# Fitting a nanobody to a strand edge of YqfC

An exposed β-strand poses a mixed chemical problem. Its backbone offers hydrogen bonds that demand precise alignment, while the side chains around it may be greasy, aromatic or charged. The site considered here, on the sporulation protein YqfC from Bacillota, set leucines and tyrosines among glutamates, so a binder had to cover nonpolar surface without stranding polar groups away from water.

Target sequence: MPRVQNIKKQFARFMDLPSEAVMNTAEVRVVGHMEVTITNHRGLVEYTTTVVRVNSPQGTIVVSGKGLFIEYLSHDELKLGGKIAGIDLQ

Starting nanobody: QVQLQESGGGLVQAGGSLRLSCAVSGSFSRILGMGWYRQAPGKQREFVASILDSGKTFYRDSVKGRFTISRDNAKNTVYLQMNSLKPEDTAVYYCNAIVIGADDSALVDDYWGQGTQVTVSS

Predicted complex (target, then binder):
Amino acid sequence: MPRVQNIKKQFARFMDLPSEAVMNTAEVRVVGHMEVTITNHRGLVEYTTTVVRVNSPQGTIVVSGKGLFIEYLSHDELKLGGKIAGIDLQ
Amino acid sequence: QVQLQESGGGLVQAGGSLRLSCAVSGSFSRILGMGWYRQAPGKQREFVASILDSGKTFYRDSVKGRFTISRDNAKNTVYLQMNSLKPEDTAVYYCNAIVIGADDSALVDDYWGQGTQVTVSS
């Protein structure tokens, strides 16, 4: 089926596109050790300069580092700057 | 406890303007950001505009240049100036605030207003 093939064909890029199942999934994008973007999250829970905790449909996402700060914040999208040390999916 | 109260909605002709307000009251230590979202019947709630505590602003592409978000820190109030309104802007507009609670500088809460109707007739 073309729709099934399109979903499978797009799987490697699902963080950018189009299935309703994929659209209900948090995506985490990391640029070097400097920037993390989390989209389709379910709420920022904890925010410090060393730990940022975010709920997602698949569990809690924990970003650790130094000098963490918010570059962009909306209800369901978060962009963090600073020195990123780790990302833990709980 | 935090409460958000929207005002300023109404009926307006296409090409017209409205200014929405959202006042934050209650107990909190810090507002990290405030924003406006909208929801038309049968559609998902969508982002419109936001402003961070730094003053930086962000807009949905379809409203950029027509809508302006601003803030009055003394009143804990955010405004959305909506110009050149189109029928496609018709929706219930919700204010959102993301705050650090009154006695904990690390824990974050997310609050919503009840919504204010904006109707743009052609």
């Amino acid at each position: 089926m073309p729709r099934v093939q399109n979903i499978k064909k797009q799987f490697a890029r699902f963080m950018d596109l189009p299935s309703e199942a994929v659209m209900n999934t948090a995506e985490v994008r990391v640029v070097g050790h400097m920037e993390v973007t989390i989209t389709n999250h379910r709420g920022l829970v904890e925010y410090t300069t060393t730990v940022v905790r975010v709920n997602s449909p698949q569990g809690t996402i924990v970003v650790s580092g130094k000098g963490l700060f918010i570059e962009y914040l909306s209800h369901d999208e978060l962009k963090l700057g600073g020195k990123i040390a780790g990302i833990d999916l709980q | 406890q935090v409460q958000l109260q929207e005002s300023g909605g109404g009926l307006v002709q296409a090409g017209g303007s409205l200014r929405l307000s959202c006042a934050v009251s209650g107990s909190f230590s810090r507002i990290l950001g405030m924003g406006w979202y909208r929801q038309a019947p049968g559609k998902q709630r969508e982002f419109v505009a936001s402003i961070l505590d730094s003053g930086k602003t962000f807009y949905r592409d379809s409203v950029k240049g027509r809508f302006t978000i601003s803030r009055d820190n003394a009143k804990n109030t955010v405004y959305l100036q909506m110009n050149s309104l189109k029928p496609e802007d018709t929706a219930v507009y919700y204010c959102n605030a993301i705050v650090i609670g009154a006695d904990d500088s690390a824990l974050v809460d997310d609050y919503w207003g009840q919504g204010t109707q904006v109707t743009v007739s052609s």

All structures and binding effects described here were computed, not measured. Residues are numbered sequentially along each chain, not by an antibody scheme.

In the starting model, the binder's CDR3 lay along a target strand, with Ala106 and Val108 making backbone hydrogen bonds to target Tyr47 and Val45. Binder Leu32 rested on target Tyr47, binder Leu52 and Ile98 met target Leu73, and binder Phe58 leaned on target Tyr72. The target's His75 was held by the binder's Tyr37, Asp110 and Trp112.

In each trial, a script made substitutions in the template, meaning the best design up to that point.

## Trial 1: L52V+I98M

Here's what L52V+I98M did to the binder: it sharply lowered predicted affinity. Binder Leu52 in CDR2 had touched target Ile70 and Leu73, and Ile98 in CDR3 had met the same leucine. The variant could not be placed reliably, leaving its contacts unknown. Valine may have been too short, or methionine too flexible. The starting design remained the template.

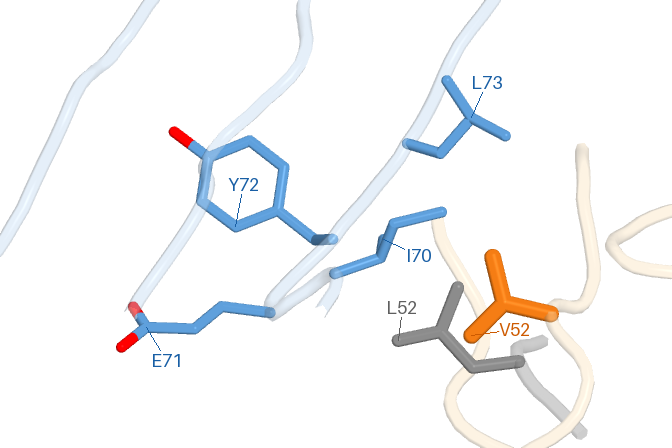
L52V beside target Ile70, Tyr72 and Leu73, with the old side chain gray, the new one orange and target residues blue. Only one of the repeated predictions is pictured each time, with dashes for its possible hydrogen bonds; the text follows the consensus of the predictions, so the two can differ.

## Trial 2: L32I+N96D

Set against the template, L32I+N96D underperformed in the prediction and was dropped. Binder Leu32 in CDR1 had rested on target Tyr47, while Asn96 in CDR3 only grazed target His75. No dependable pose emerged. Isoleucine branches closer to the backbone and may have fitted the tyrosine less well, though the new charge could also have mattered.

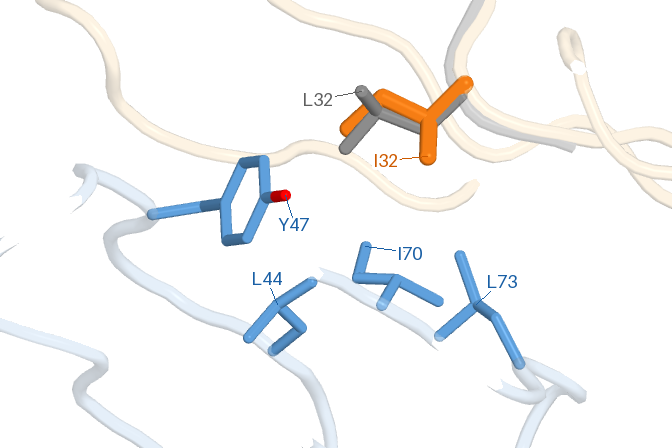
L32I near target Leu44, Tyr47, Ile70 and Leu73, with the variant laid onto the earlier pose.

## Trial 3: G33A+S54N+F58R

Carrying G33A+S54N+F58R, the binder improved in predicted binding and became the new template. In CDR2, Arg58 kept phenylalanine's contact with target Tyr72 and added a salt bridge to target Glu77. Arginine suits such a spot because it can lie along a ring while presenting a charge at its tip.

In CDR1, Ala33 packed against target Leu73, which glycine had hardly reached, and binder Ile98 gained contact with target Ser74. Binder position 54 made no lasting contact before or after. The salt bridge and the added methyl were both plausible contributors, but neither was tested alone.

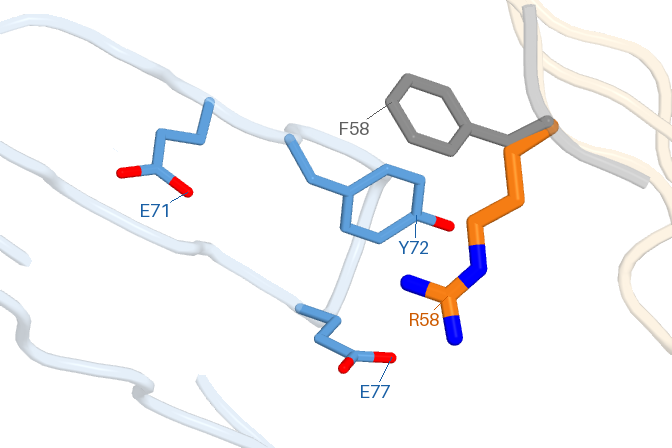
F58R with target Glu71, Tyr72 and Glu77.

## Trial 4: L32I+R58N

The effect of L32I+R58N was to lower predicted affinity, so the template stayed. Binder Leu32 had spanned target Tyr47 and Leu73, whereas isoleucine reached only the tyrosine. Binder Asn58 still touched target Tyr72 but lacked the salt bridge. The pose also shifted, separating binder Ala33 and Leu52 from target Leu73, and binder Ile98 from target Ser74.

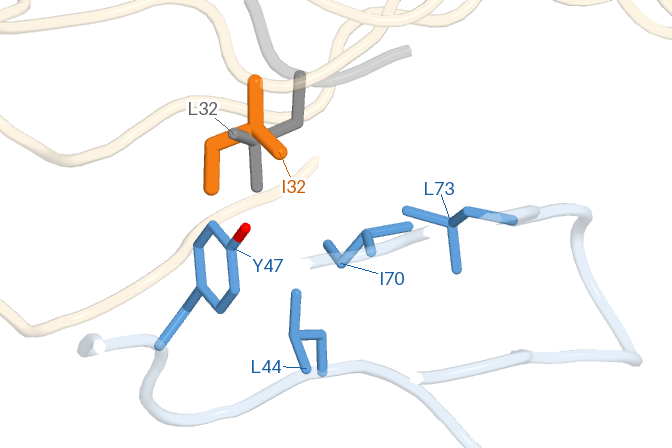
L32I among target Leu44, Tyr47, Ile70 and Leu73.

## Trial 5: L32E+L52I+K56S

The set L32E+L52I+K56S fell far below the template in predicted binding, with no trustworthy pose. Both binder leucines had covered the target's nonpolar patch around Leu73, while Lys56 in CDR2 only brushed target Glu71. Burying glutamate at position 32 would carry a steep cost in lost hydration, making it a likely suspect, though the three effects could not be separated.

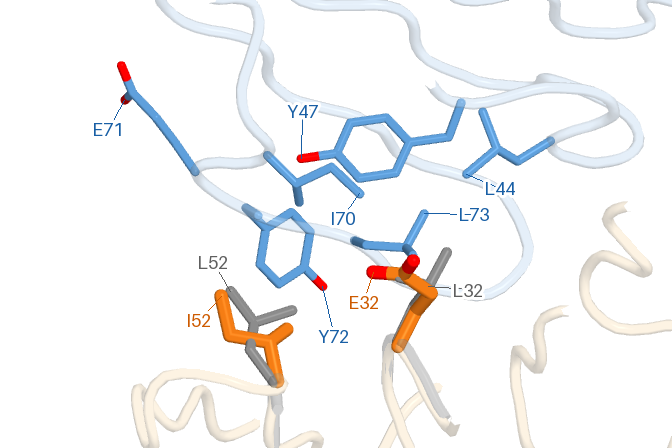
L52I and L32E overlaid on the earlier pose, near target Tyr47, Ile70, Tyr72 and Leu73.

## Trial 6: L52W+R58E

With L52W+R58E, the binder was severely impaired in predicted binding, and its placement became uncertain. Binder Leu52 had nestled against target Ile70, Tyr72 and Leu73, where tryptophan may have been too bulky. Glutamate at binder position 58 replaced the positive partner of target Glu77 with a like charge, presumably inviting repulsion.

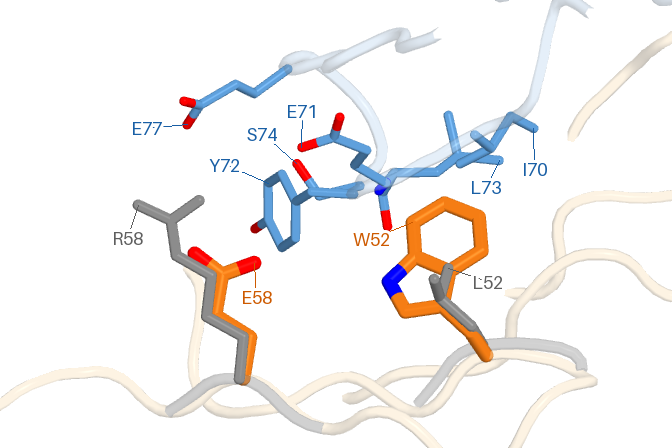
L52W and R58E overlaid on the earlier pose, with target Ile70, Tyr72, Leu73 and Glu77.

## Trial 7: L32I+R58K+D110F

Here's what L32I+R58K+D110F did: it cut predicted affinity heavily and left no credible pose. Lysine preserved the charge that had paired with target Glu77, but phenylalanine could not reproduce the hydrogen bond from Asp110 in CDR3 to target His75. Since binder Leu32 had changed too, this said little about whether lysine could stand in for arginine.

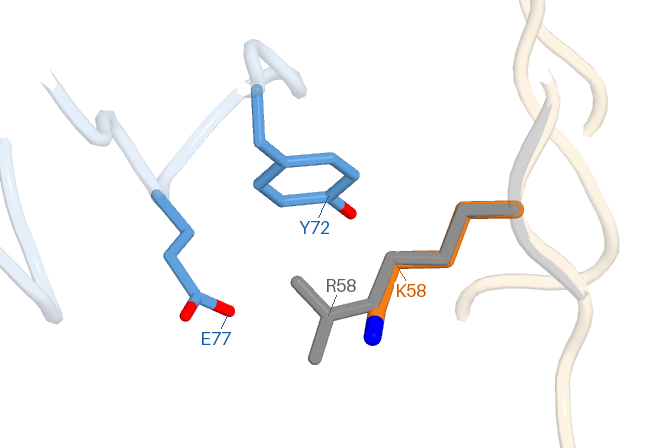
R58K beside target Tyr72 and Glu77, with the variant placed on the earlier pose.

## Trial 8: L32F+D110N

Compared with the template, L32F+D110N was predicted to bind far worse, and no clear arrangement was found. A rigid ring may have crowded the space that binder Leu32 filled against target Tyr47 and Leu73. Asparagine can still hydrogen-bond, but it lacks the charge that may have helped binder Asp110 hold target His75.

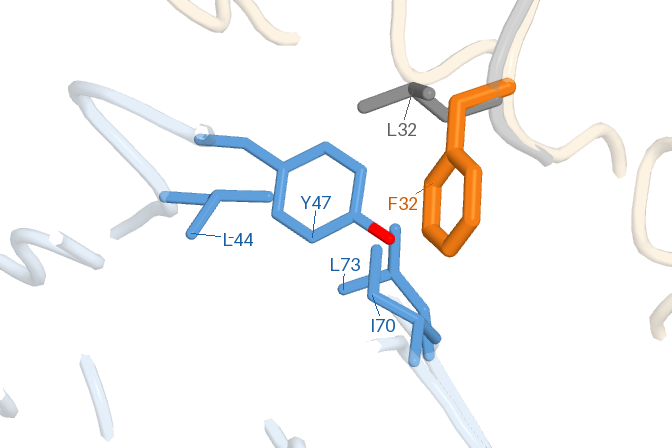
L32F overlaid on the earlier pose, among target Leu44, Tyr47, Ile70 and Leu73.

## Trial 9: M34A+G101E

Carrying M34A+G101E, the binder surpassed the template in predicted binding, and both substitutions were kept. Neither position 34 in CDR1 nor 101 in CDR3 touched the target consistently, before or after. Binder Leu32 did gain contact with target Ile70. The loops may have settled differently, but direct contacts at the substituted positions did not explain the gain.

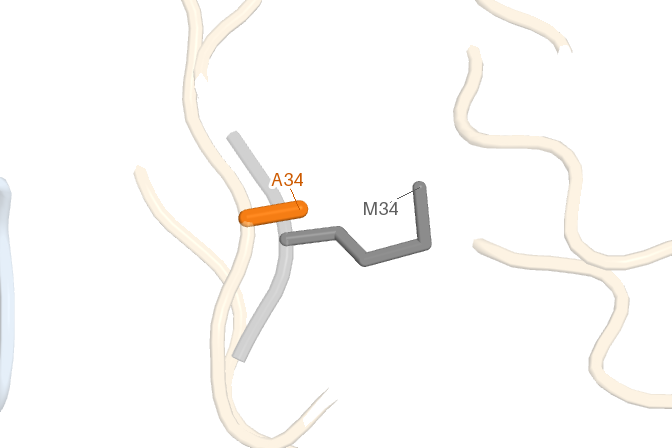
M34A, with no target residue close enough to be drawn.

## Trial 10: K56L+N96S

K56L+N96S lowered predicted affinity by a wide margin and was discarded. In the updated template, binder Lys56 hydrogen-bonded to the backbone of target Glu71, which a leucine side chain cannot do, and binder Asn96 lay at the fringe of target His75. The variant had no reliable pose, and these modest contacts hardly accounted for so large a loss.

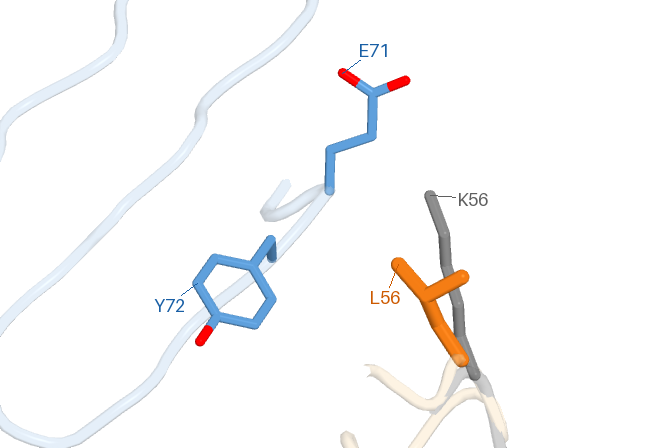
K56L near target Glu71 and Tyr72, superimposed on the earlier pose.

## Trial 11: L52K+A106G

Against the template, L52K+A106G fared far worse in the prediction and gave no settled complex. Lysine brought a charge to the spot where binder Leu52 had covered target Ile70, Tyr72 and Leu73. Binder Ala106 had touched target Glu46 and paired with the backbone of target Tyr47. Glycine retains those backbone groups, but its flexibility may have loosened the pairing.

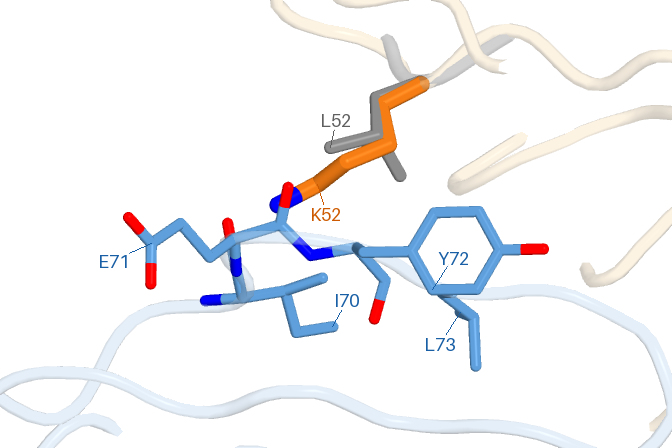
L52K superimposed on the earlier pose, beside target Ile70, Glu71, Tyr72 and Leu73.

## Trial 12: L52I+D103E

Bearing L52I+D103E, the binder was improved in predicted binding and took over as the template. Binder Ile52 kept contact with target Tyr72 and Leu73 but gave up Ile70, while position 103 in CDR3 had no steady partner in either form. The contacts offered no clear reason for the gain. Isoleucine was evidently acceptable at 52, however, which pointed suspicion in trial 5 toward L32E or K56S.

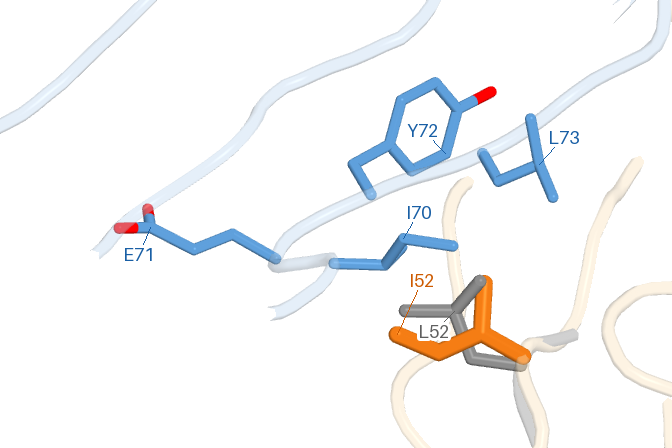
L52I with target Ile70, Glu71, Tyr72 and Leu73, the old binder laid onto the new pose.

## Trial 13: I100P+V108I

Here's what I100P+V108I did to the binder: it greatly reduced predicted affinity and left the pose in doubt. In CDR3, Ile100 had only skimmed target Tyr47, whereas Val108 sat against target Leu44 and Val45 and bonded to the latter's backbone. Proline could have distorted the loop, or the extra carbon at 108 could have pushed the paired strands apart.

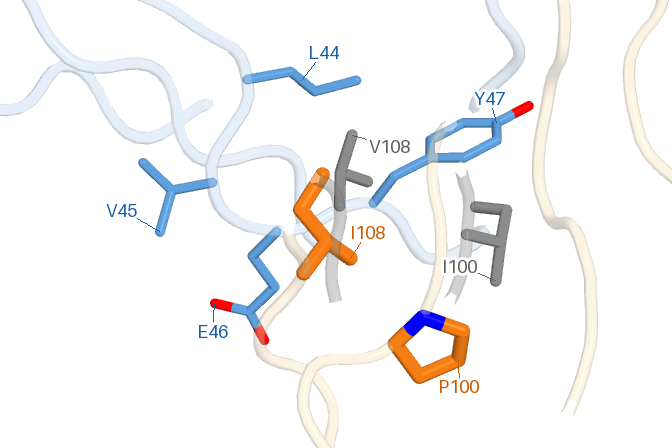
V108I and I100P with target Leu44, Val45, Glu46 and Tyr47.

## Trial 14: R58T+L107F+V108N

The combination R58T+L107F+V108N trailed far behind the template in predicted binding and could not be positioned with confidence. Threonine could not supply binder Arg58's salt bridge to target Glu77, and asparagine put a polar amide where binder Val108 had met target Leu44 and Val45. Binder Leu107 had made only glancing contact with target Val45, so its part was harder to judge.

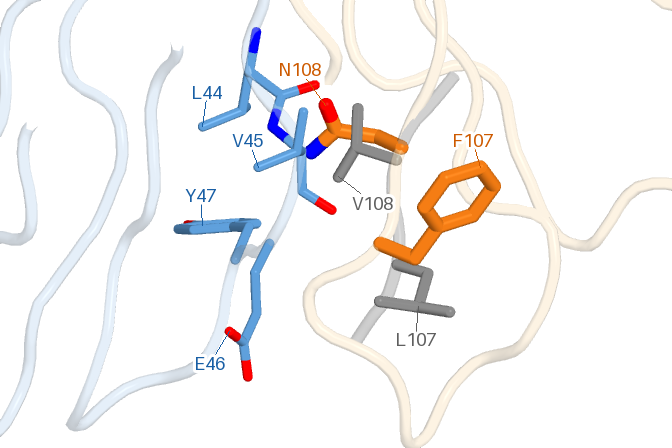
V108N and L107F overlaid on the earlier pose, along target Leu44 through Tyr47.

## Trial 15: K56G+A106I

With K56G+A106I, the binder was predicted to be much weaker than the template, and no convincing pose appeared. Binder Lys56 had been only lightly touching target Glu71, while Ala106 paired with the backbone of target Tyr47. A branched side chain may have hindered that pairing, and glycine may have made CDR2 too mobile.

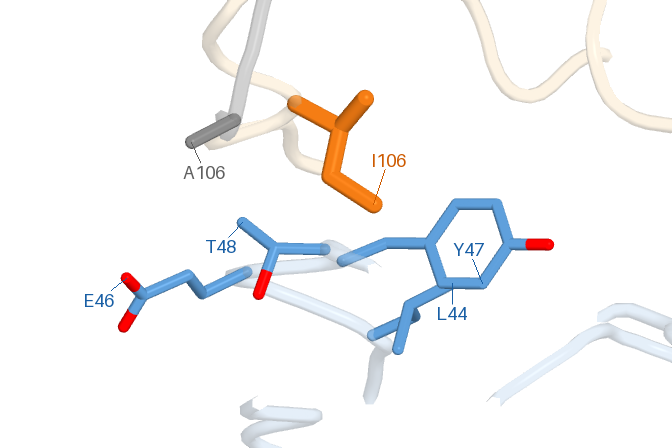
A106I on the earlier pose, near target Leu44, Glu46, Tyr47 and Thr48.

## Trial 16: I52D+V108L

The effect of I52D+V108L was a steep fall in predicted affinity, with the binding geometry unresolved. Aspartate is short and charged, a poor chemical match for the surface of target Tyr72 and Leu73 that binder Ile52 had covered. Leucine kept binder position 108 nonpolar but may have been too large beside target Leu44 and Val45.

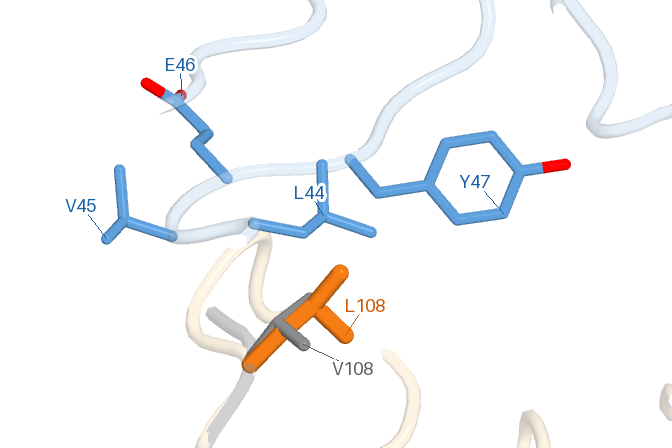
V108L superimposed on the earlier pose, with target Leu44, Val45, Glu46 and Tyr47.

## Trial 17: L32M+I98F+L107Y

Set beside the template, L32M+I98F+L107Y underperformed badly in the prediction. Binder Phe98 added target His41 and Leu44 to isoleucine's partners, Leu73 and Ser74. Binder Tyr107 reached target Glu46, and framework Phe47 met target Ser74.

There were losses as well. Binder Met32 kept target Tyr47 but traded Ile70 and Leu73 for Leu44, binder Ile52 let go of target Leu73, and binder Asp110 lost its hydrogen bond to target His75. The new contacts were apparently worth less than the ones that disappeared.

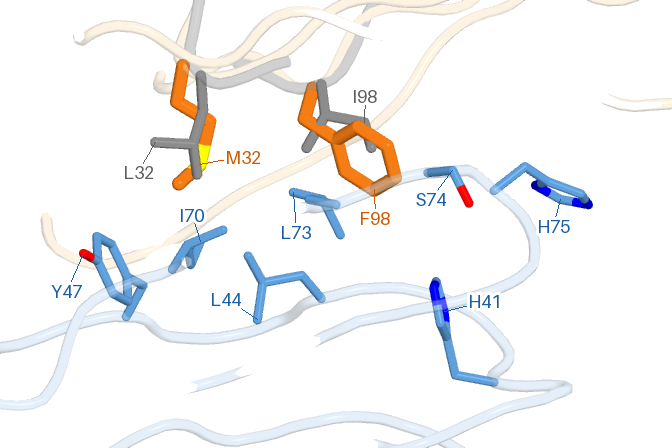
I98F and L32M amid target His41, Leu44, Tyr47, Leu73 and His75.

## Trial 18: A33S+V99T

Carrying A33S+V99T, the binder was greatly impaired in predicted binding. Binder Ser33 kept alanine's contact with target Leu73 and even added a hydrogen bond to its backbone, while position 99 in CDR3 had no stable target contact either way. The contacts did not explain the loss. Possibly the new hydroxyls were costly to bury, or threonine altered the loop.

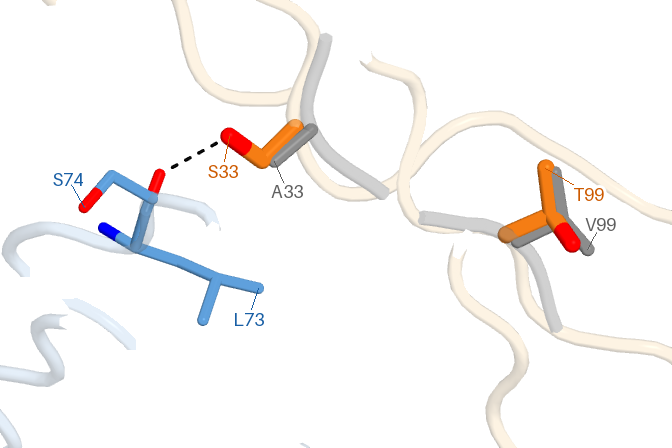
A33S and V99T with target Leu73 and Ser74.

## Trial 19: R58I+A106K

R58I+A106K lowered predicted affinity and was not kept. Binder Lys106 preserved the backbone bond to target Tyr47 and added contact with target Thr48, while binder Ser50 gained a hydrogen bond to the backbone of target Leu73. Binder Ile58 still lay against target Tyr72 but could not pair with Glu77, a loss that may have outweighed those additions.

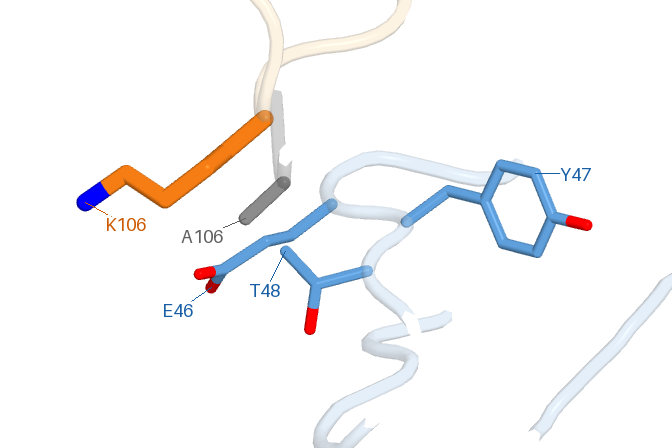
A106K beside target Glu46, Tyr47 and Thr48.

## The resulting design

The best design was the template from trial 12, carrying G33A+M34A+L52I+S54N+F58R+G101E+D103E. It was predicted to bind far better than the starting nanobody, with moderate confidence in the modelled interface.

Final sequence: QVQLQESGGGLVQAGGSLRLSCAVSGSFSRILAAGWYRQAPGKQREFVASIIDNGKTRYRDSVKGRFTISRDNAKNTVYLQMNSLKPEDTAVYYCNAIVIEAEDSALVDDYWGQGTQVTVSS

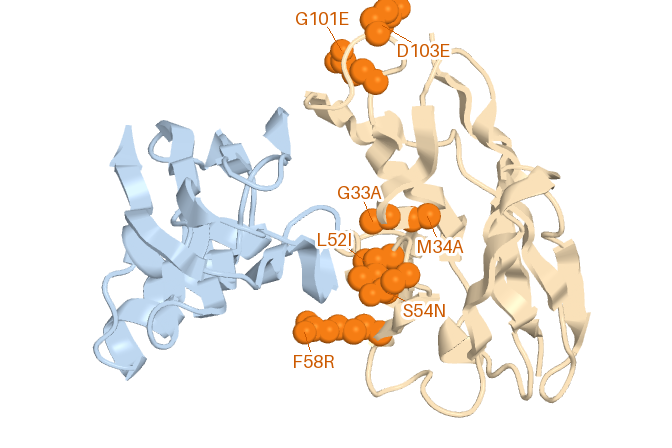
The whole final complex, with the target pale blue, the binder pale orange and side chains that differ from the start as orange spheres.

## What this target wants from a binder

The predictions favored compact, nonpolar side chains around target Leu73: leucine at binder position 32, alanine at 33, isoleucine or leucine at 52, and isoleucine at 98. They also favored a CDR3 paired with the backbone of target Val45 and Tyr47, with valine at 108 and alanine at 106.

Polar partners bordered that core. The preferred designs had arginine at binder position 58, lying on target Tyr72 and bridging to Glu77, and in the final model binder Ser50 hydrogen-bonded to the same tyrosine. Target His75 was best served by binder Asp110 together with the framework aromatics Tyr37 and Trp112.

Because substitutions always came in groups, these preferences remain inferences. Still, the predictions argued against charge or aromatic bulk at binder positions 32 and 52, against larger or polar residues at 108, and against giving up the charges at 58 and 110. They also gave no reason to chase extra contacts at the expense of those around target Leu73 and His75.